User: What is the target, and where does the binder sit on it?

Advisor: It is a DUF4440 domain-containing protein from Alphaproteobacteria. The site is largely helical, with some strand and loop, and mixes charged and hydrophobic side chains.

User: The binder is a nanobody, numbered sequentially along its chain.

Target: MRSTGARDHEELKRLNARINDAENRGDRVFLAAVLAPKFAFQRADPERTVDDAGTFLQKVAPGGERTIRVLKPIQLFNDRALVQCIVTQGGRDYHNLRLFVRRDEEWKLLAWANEPH

Starting binder: QVQLVESGGGVVQTGDSLMLSCTVSGHIFSDSATGWFRQTPRKQREFVAAIDGSGSSTIYGNSVKGRFTVSRDNAKNMVYLRMNSLKPEDTAVYFCAVDKMPGGFARSSALYDYWGQGTQVTVSS

Co-folded model of the target and the binder:
Amino acid sequence: MRSTGARDHEELKRLNARINDAENRGDRVFLAAVLAPKFAFQRADPERTVDDAGTFLQKVAPGGERTIRVLKPIQLFNDRALVQCIVTQGGRDYHNLRLFVRRDEEWKLLAWANEPH
Amino acid sequence: QVQLVESGGGVVQTGDSLMLSCTVSGHIFSDSATGWFRQTPRKQREFVAAIDGSGSSTIYGNSVKGRFTVSRDNAKNMVYLRMNSLKPEDTAVYFCAVDKMPGGFARSSALYDYWGQGTQVTVSS
Repeated sequence: MRSTGARDHEELKRLNARINDAENRGDRVFLAAVLAPKFAFQRADPERTVDDAGTFLQKVAPGGERTIRVLKPIQLFNDRALVQCIVTQGGRDYHNLRLFVRRDEEWKLLAWANEPH
Repeated sequence: QVQLVESGGGVVQTGDSLMLSCTVSGHIFSDSATGWFRQTPRKQREFVAAIDGSGSSTIYGNSVKGRFTVSRDNAKNMVYLRMNSLKPEDTAVYFCAVDKMPGGFARSSALYDYWGQGTQVTVSS
């Protein structure tokens, strides 16, 4: 029998890949559904701009060329998970840190920050 | 084209049992996990249960663990949800859904690709 932690790890890996794909397609409906309330995203720009859910979703557009590699291990803390991933876009790598929370048995993205790698 | 049809819903009394069925048609059923979700008008959709493609692994939401059992019969392309000890708070529209990834198995509704139309379950006090 597979442990609960192994199941969560695989689910989070797949969820992060689907978030990447949704960003490339401009799928705002999918992205809105996976964000937790009070979602915040600190961008990699010099000003460290922080987008809330509405602003993040407005910036989503189709035609992206992002690829993603989820790094191991995913750190699990009961109903919280910390995921690191490398997203490559335009020939540049960005290190992403994503905090997920479990709400109603589902993982939702609460906080996100990225930096040039 | 994958189609899912739920059946078996109805009106029952507190303490009763009910079995829902999900008929899955299409070319990806035997390797794909099936999940059950429920929705009321006042609450967000809630995960109920999931079963992997082989039927060897199951997951249950905390509110139904110990009362509900998910099972499957791959020869008949059917997935079942047996609901025992029903309570008024189990009243909802129940949906089955399929995760198209072979070997997939998830609680998150965001990972399910195909959805049925839903069947109403009403539990009277």

Advisor: Every structure and outcome here is computed, and no binding has been measured.

User: What about binder alanine 106 to methionine and leucine 111 to isoleucine, in CDR3? Ala106 contacts target Glu11. Leu111 packs against target Glu11, Arg14 and Arg18, with a backbone hydrogen bond to Arg18.

Advisor: Predicted affinity falls sharply from the start, which remains the running best. No reliable pose emerges. Extra bulk or altered branching may disturb the fit against the helix.

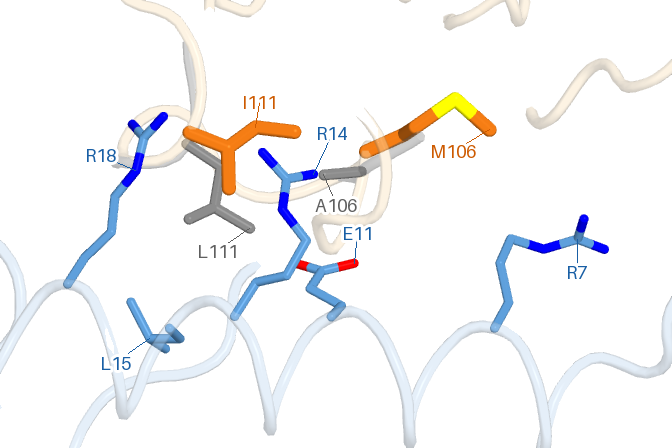
Leucine 111 to isoleucine and alanine 106 to methionine are overlaid on the earlier pose near target Glu11, Arg14 and Arg18, with old side chains gray, new ones orange and target residues blue. Throughout, dashed lines are the polar contacts of just the one model drawn; only those that persist from model to model count as bonds in the text.

User: And glycine 103 to glutamine, phenylalanine 105 to isoleucine and serine 109 to arginine? Gly103 has no steady contact, Phe105 grazes target Arg7 and Arg14, and Ser109 hydrogen-bonds to target Glu106.

Advisor: The predicted effect is negative, so the running best stays. The pose is uncertain, leaving no contacts to explain why.

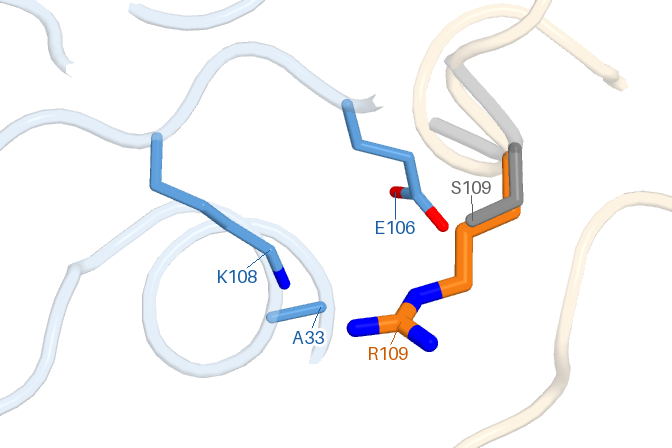
Serine 109 to arginine is shown with target Ala33, Glu106 and Lys108.

User: How about threonine 34 to methionine in CDR1 and serine 57 to aspartate in CDR2? Neither old residue steadily touches the target.

Advisor: This design is expected to be a stronger binder and becomes the running best. Asp57 forms a salt bridge with target Arg7 and touches target Met1, while binder Arg107 no longer sits near Arg7's like charge. Better charge pairing plausibly helps, though Met34, without steady contacts, could contribute indirectly.

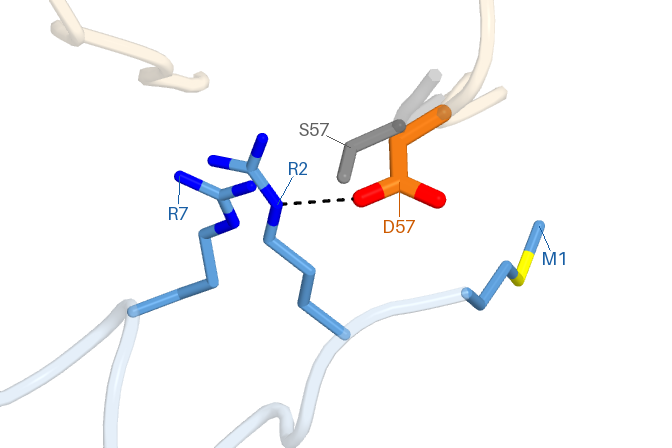
Serine 57 to aspartate is shown with target Met1, Arg2 and Arg7.

User: Threonine 58 to serine and serine 109 to aspartate? Thr58 lacks steady contacts, and Ser109 hydrogen-bonds to target Glu106.

Advisor: The pair is predicted to destabilize the complex greatly and is dropped. No pose is dependable, but an aspartate beside target Glu106 would probably be repelled.

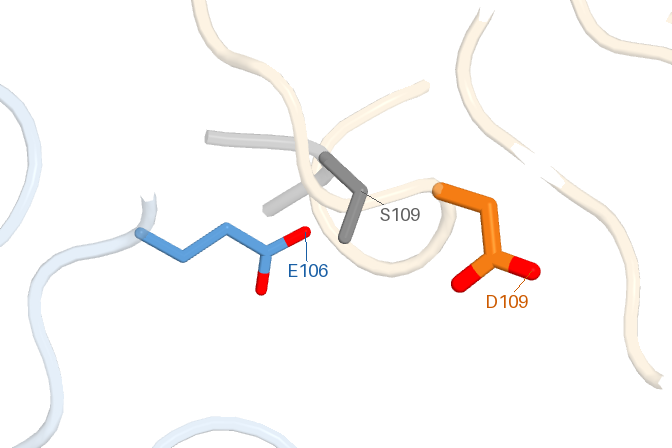
Serine 109 to aspartate is shown with target Glu106.

User: Aspartate 99 to asparagine and glycine 103 to aspartate? Asp99 has a salt bridge to target Arg14, and Gly103 now brushes target Arg2.

Advisor: Predicted affinity falls, and the running best stands. Asp103 takes over the salt bridge and binder Gly104 gains a backbone hydrogen bond to Arg14, but Asn99 hardly reaches that arginine and binder Met101 loses its packing there. The new arrangement apparently fails to replace the old.

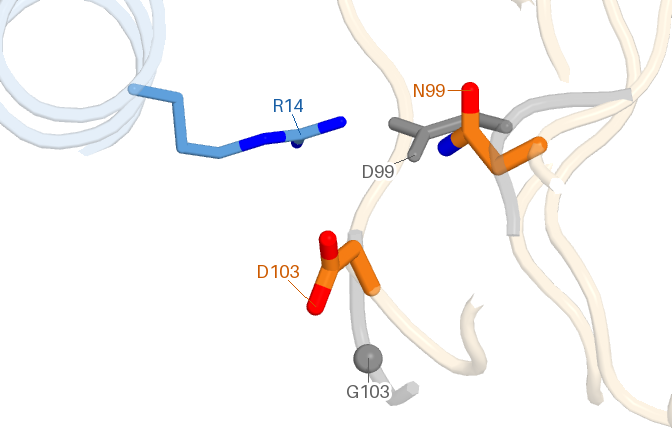
Glycine 103 to aspartate and aspartate 99 to asparagine are shown with target Arg14.

User: Threonine 58 to phenylalanine and glycine 103 to serine? Of the old pair, only Gly103 grazes the target, at Arg2.

Advisor: This is expected to be a weaker binder and is set aside. The contacts are essentially unchanged and don't explain it. The loop may need glycine's flexibility, but neither mutation is isolated.

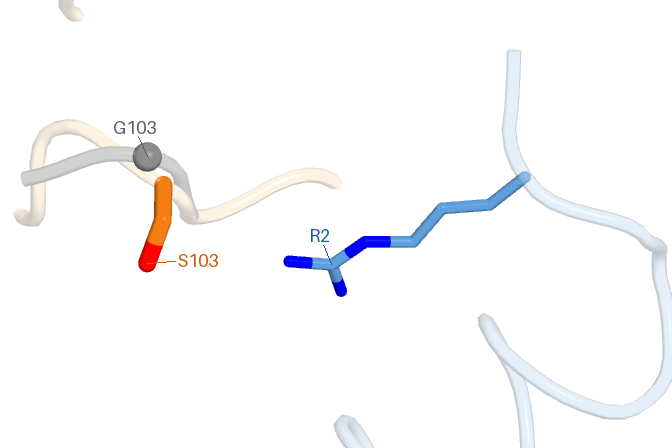
Glycine 103 to serine is shown with target Arg2.

User: Arginine 107 to tyrosine and aspartate 113 to tyrosine? Arg107 has a backbone hydrogen bond to target Glu11 and a salt bridge to target Glu105, and lies near target Arg102. Asp113 pairs with target Arg18.

Advisor: The predicted effect is strongly negative, so the running best holds. The binder has no convincing placement, plausibly because neutral tyrosines cannot replace the salt bridges.

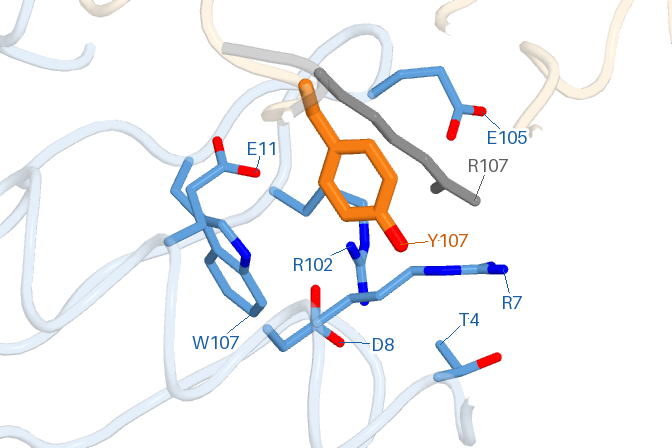
Arginine 107 to tyrosine is shown with target residues including Glu11, Arg102 and Glu105.

User: Aspartate 57 to serine and alanine 110 to leucine? Asp57 contacts target Met1 and Arg7. Ala110 touches target Phe30 and makes a backbone hydrogen bond to target Arg18.

Advisor: Predicted affinity rises, making this the running best. Leu110 keeps the hydrogen bond and packs against target Leu15, Phe30, Ala33 and Val34. Ser57 gives up the aspartate's contacts, so filling that hydrophobic patch likely outweighs the lost salt bridge.

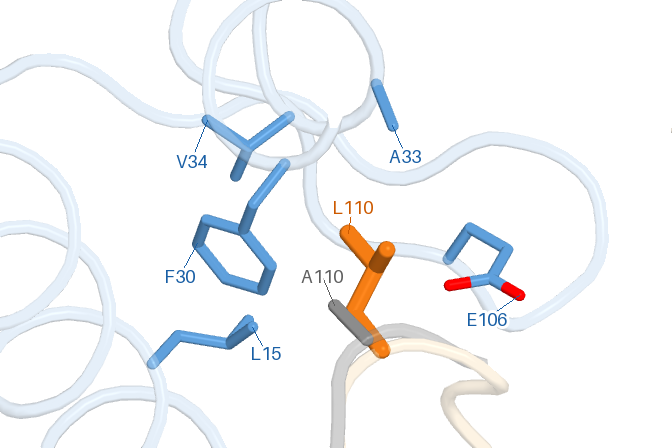
Alanine 110 to leucine is shown with target Leu15, Phe30, Ala33 and Val34.

User: Glycine 104 to aspartate, leucine 110 to methionine and leucine 111 to proline? Gly104 skims target Arg14 and Leu110 fills that patch. Leu111 lies against target Glu11, Arg14, Leu15 and Arg18, and both leucines hydrogen-bond to Arg18 through the backbone.

Advisor: This design is expected to be a much weaker binder and is discarded. No credible pose results. Proline could distort the backbone along the helix, though any of the mutations may be responsible.

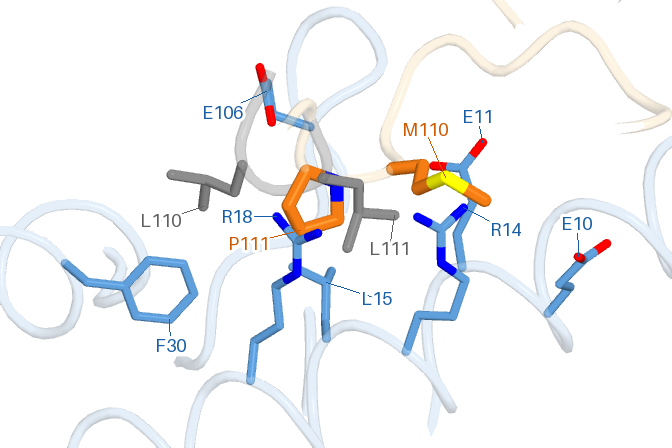
Leucine 110 to methionine and leucine 111 to proline are overlaid on the earlier pose near target Leu15, Arg18 and Phe30.

User: Serine 57 to aspartate, methionine 101 to glutamate and serine 109 to arginine? Ser57 has no steady contact, Met101 rests on target Arg14, and Ser109 hydrogen-bonds to target Glu106.

Advisor: Together they are predicted to stabilize the complex, giving a new running best. Asp57 regains its salt bridge to target Arg7, and Glu101 packs against Arg14. Arg109 forms a salt bridge with Glu106, despite the like charge of nearby target Lys108. Complementary charges probably help, and Arg109's earlier loss may reflect its companion mutations or the different background.

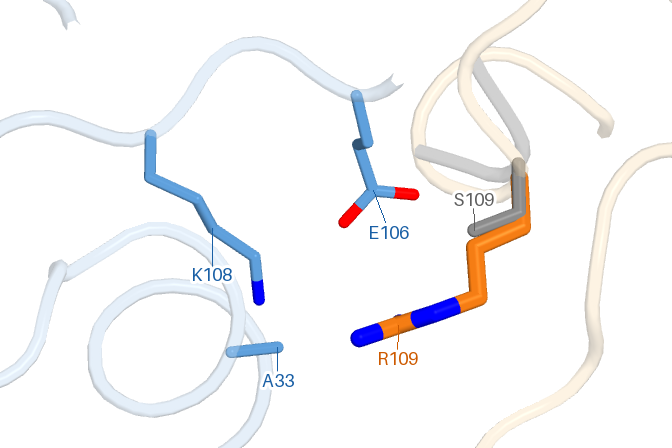
Serine 109 to arginine is shown with target Ala33, Glu106 and Lys108.

User: Alanine 106 to lysine, arginine 107 to tyrosine and leucine 111 to tyrosine? All three old residues contact target Glu11. Arg107 also pairs with target Glu105, and Leu111 meets target Arg14, Leu15 and Arg18.

Advisor: Predicted affinity falls steeply, leaving the running best in place. The pose is unresolved, but crowding at the helix and a lost salt bridge are plausible causes.

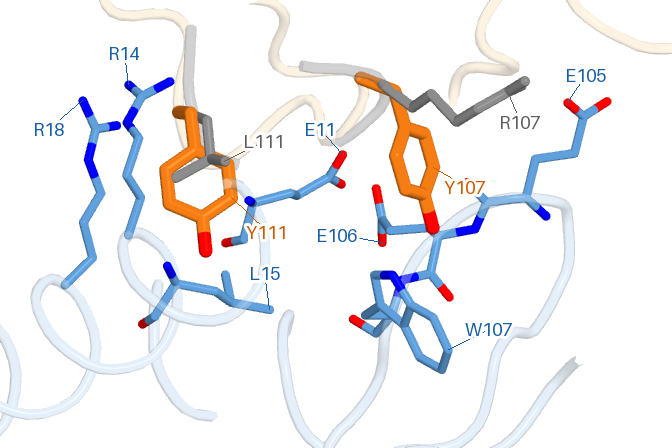
Leucine 111 to tyrosine and arginine 107 to tyrosine are overlaid on the earlier pose near target Glu11, Arg18 and Glu105.

User: Arginine 109 to tyrosine, leucine 111 to phenylalanine and aspartate 113 to proline? Arg109 pairs with target Glu106, Leu111 packs against the helix, and Asp113 pairs with target Arg18.

Advisor: The predicted effect is heavily negative, and none is kept. With no trustworthy pose, I can only infer that losing both salt bridges and enlarging Leu111 is costly.

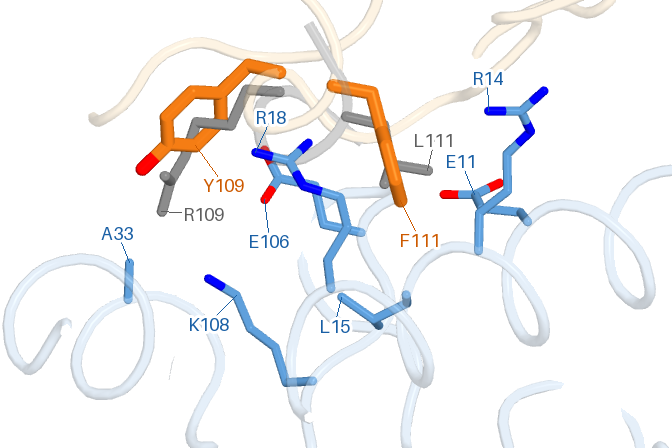
Leucine 111 to phenylalanine and arginine 109 to tyrosine are shown with target Leu15, Arg18 and Glu106.

User: Serine 108 to lysine and leucine 111 to tyrosine? Ser108 makes a backbone hydrogen bond to target Glu11, which Leu111 also touches in its helix packing.

Advisor: These are predicted to destabilize the complex severely, so the running best stays. The placement is again uncertain. Both side chains grow, perhaps beyond the available room.

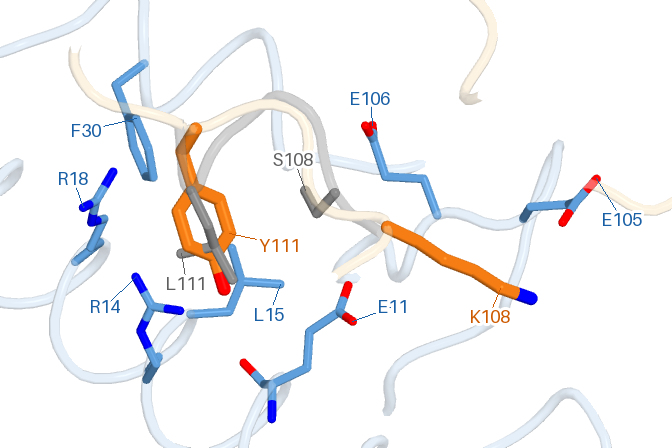
Leucine 111 to tyrosine and serine 108 to lysine are overlaid on the earlier pose near target Glu11, Arg18 and Glu106.

User: Aspartate 52 to asparagine, glycine 53 to serine and phenylalanine 105 to isoleucine? The first two, in CDR2, lack steady contacts, while Phe105 now packs against target Arg7.

Advisor: The predicted effect is positive, and this becomes the running best. Ile105 still meets Arg7, Asn52 and Ser53 gain no steady contacts, and binder Ala106 loses its packing on target Glu11. The contacts don't account for the gain.

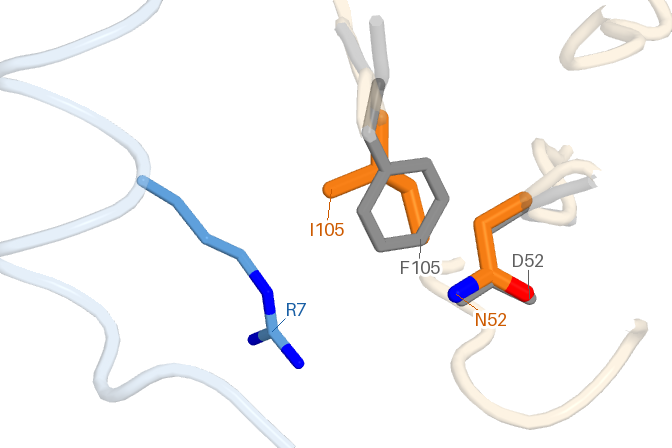
Phenylalanine 105 to isoleucine and aspartate 52 to asparagine are shown with target Arg7.

User: Arginine 109 to leucine, leucine 111 to glutamine and aspartate 113 to asparagine? The old residues hold target Glu106, the helix face and Arg18, respectively.

Advisor: This is expected to be a far weaker binder and is not kept. No firm pose emerges, likely because both salt bridges go and a packing residue turns polar.

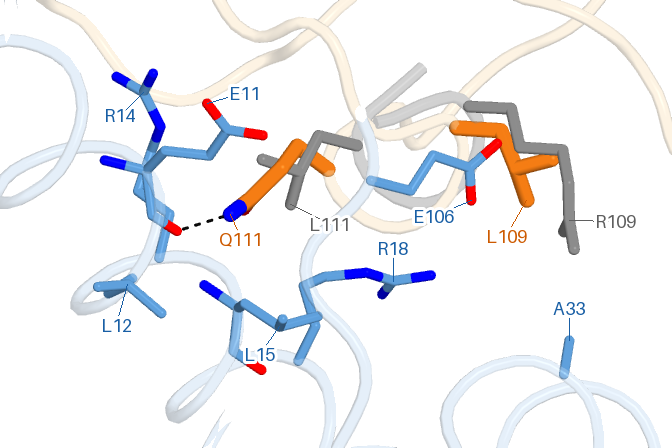
Leucine 111 to glutamine and arginine 109 to leucine are shown with target Leu15, Arg18 and Glu106.

User: Which design is best overall?

Advisor: The one carrying Met34, Asn52, Ser53, Asp57, Glu101, Ile105, Arg109 and Leu110. Its modelled interface is confident, and its predicted affinity is far above the start's.

Final binder: QVQLVESGGGVVQTGDSLMLSCTVSGHIFSDSAMGWFRQTPRKQREFVAAINSSGSDTIYGNSVKGRFTVSRDNAKNMVYLRMNSLKPEDTAVYFCAVDKEPGGIARSRLLYDYWGQGTQVTVSS

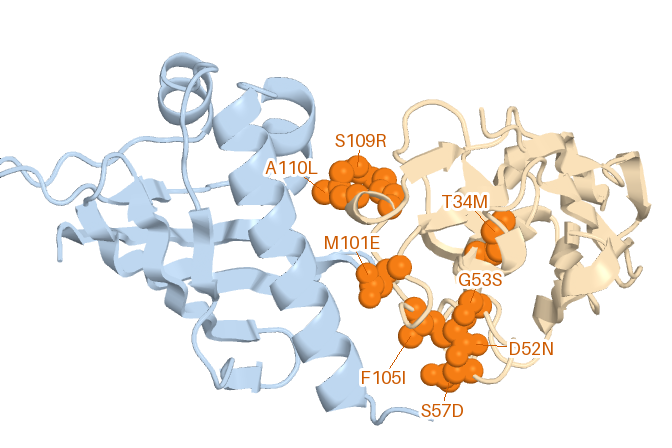
The final complex shows the target in pale blue, the binder in pale orange and side chains differing from the start as orange spheres.

User: What does this target want from a binder?

Advisor: The predictions favor hydrophobic packing surrounded by complementary charges, mostly from CDR3. Binder Leu110 covers target Leu15, Phe30, Ala33 and Val34, while Leu111 lies against the neighboring helix face. Binder aspartates 57, 99 and 113 pair with target Arg7, Arg14 and Arg18, and binder arginines 107 and 109 with target Glu105 and Glu106. Backbone hydrogen bonds to target Glu11, Arg18 and Glu106 hold the loop.

They disfavor replacing binder Leu111 or Gly103, enlarging Ala106 or Ser108, putting an acid at 109, and removing the charges at 99, 107, 109 or 113. Because every design combines mutations, each single-position preference remains an inference.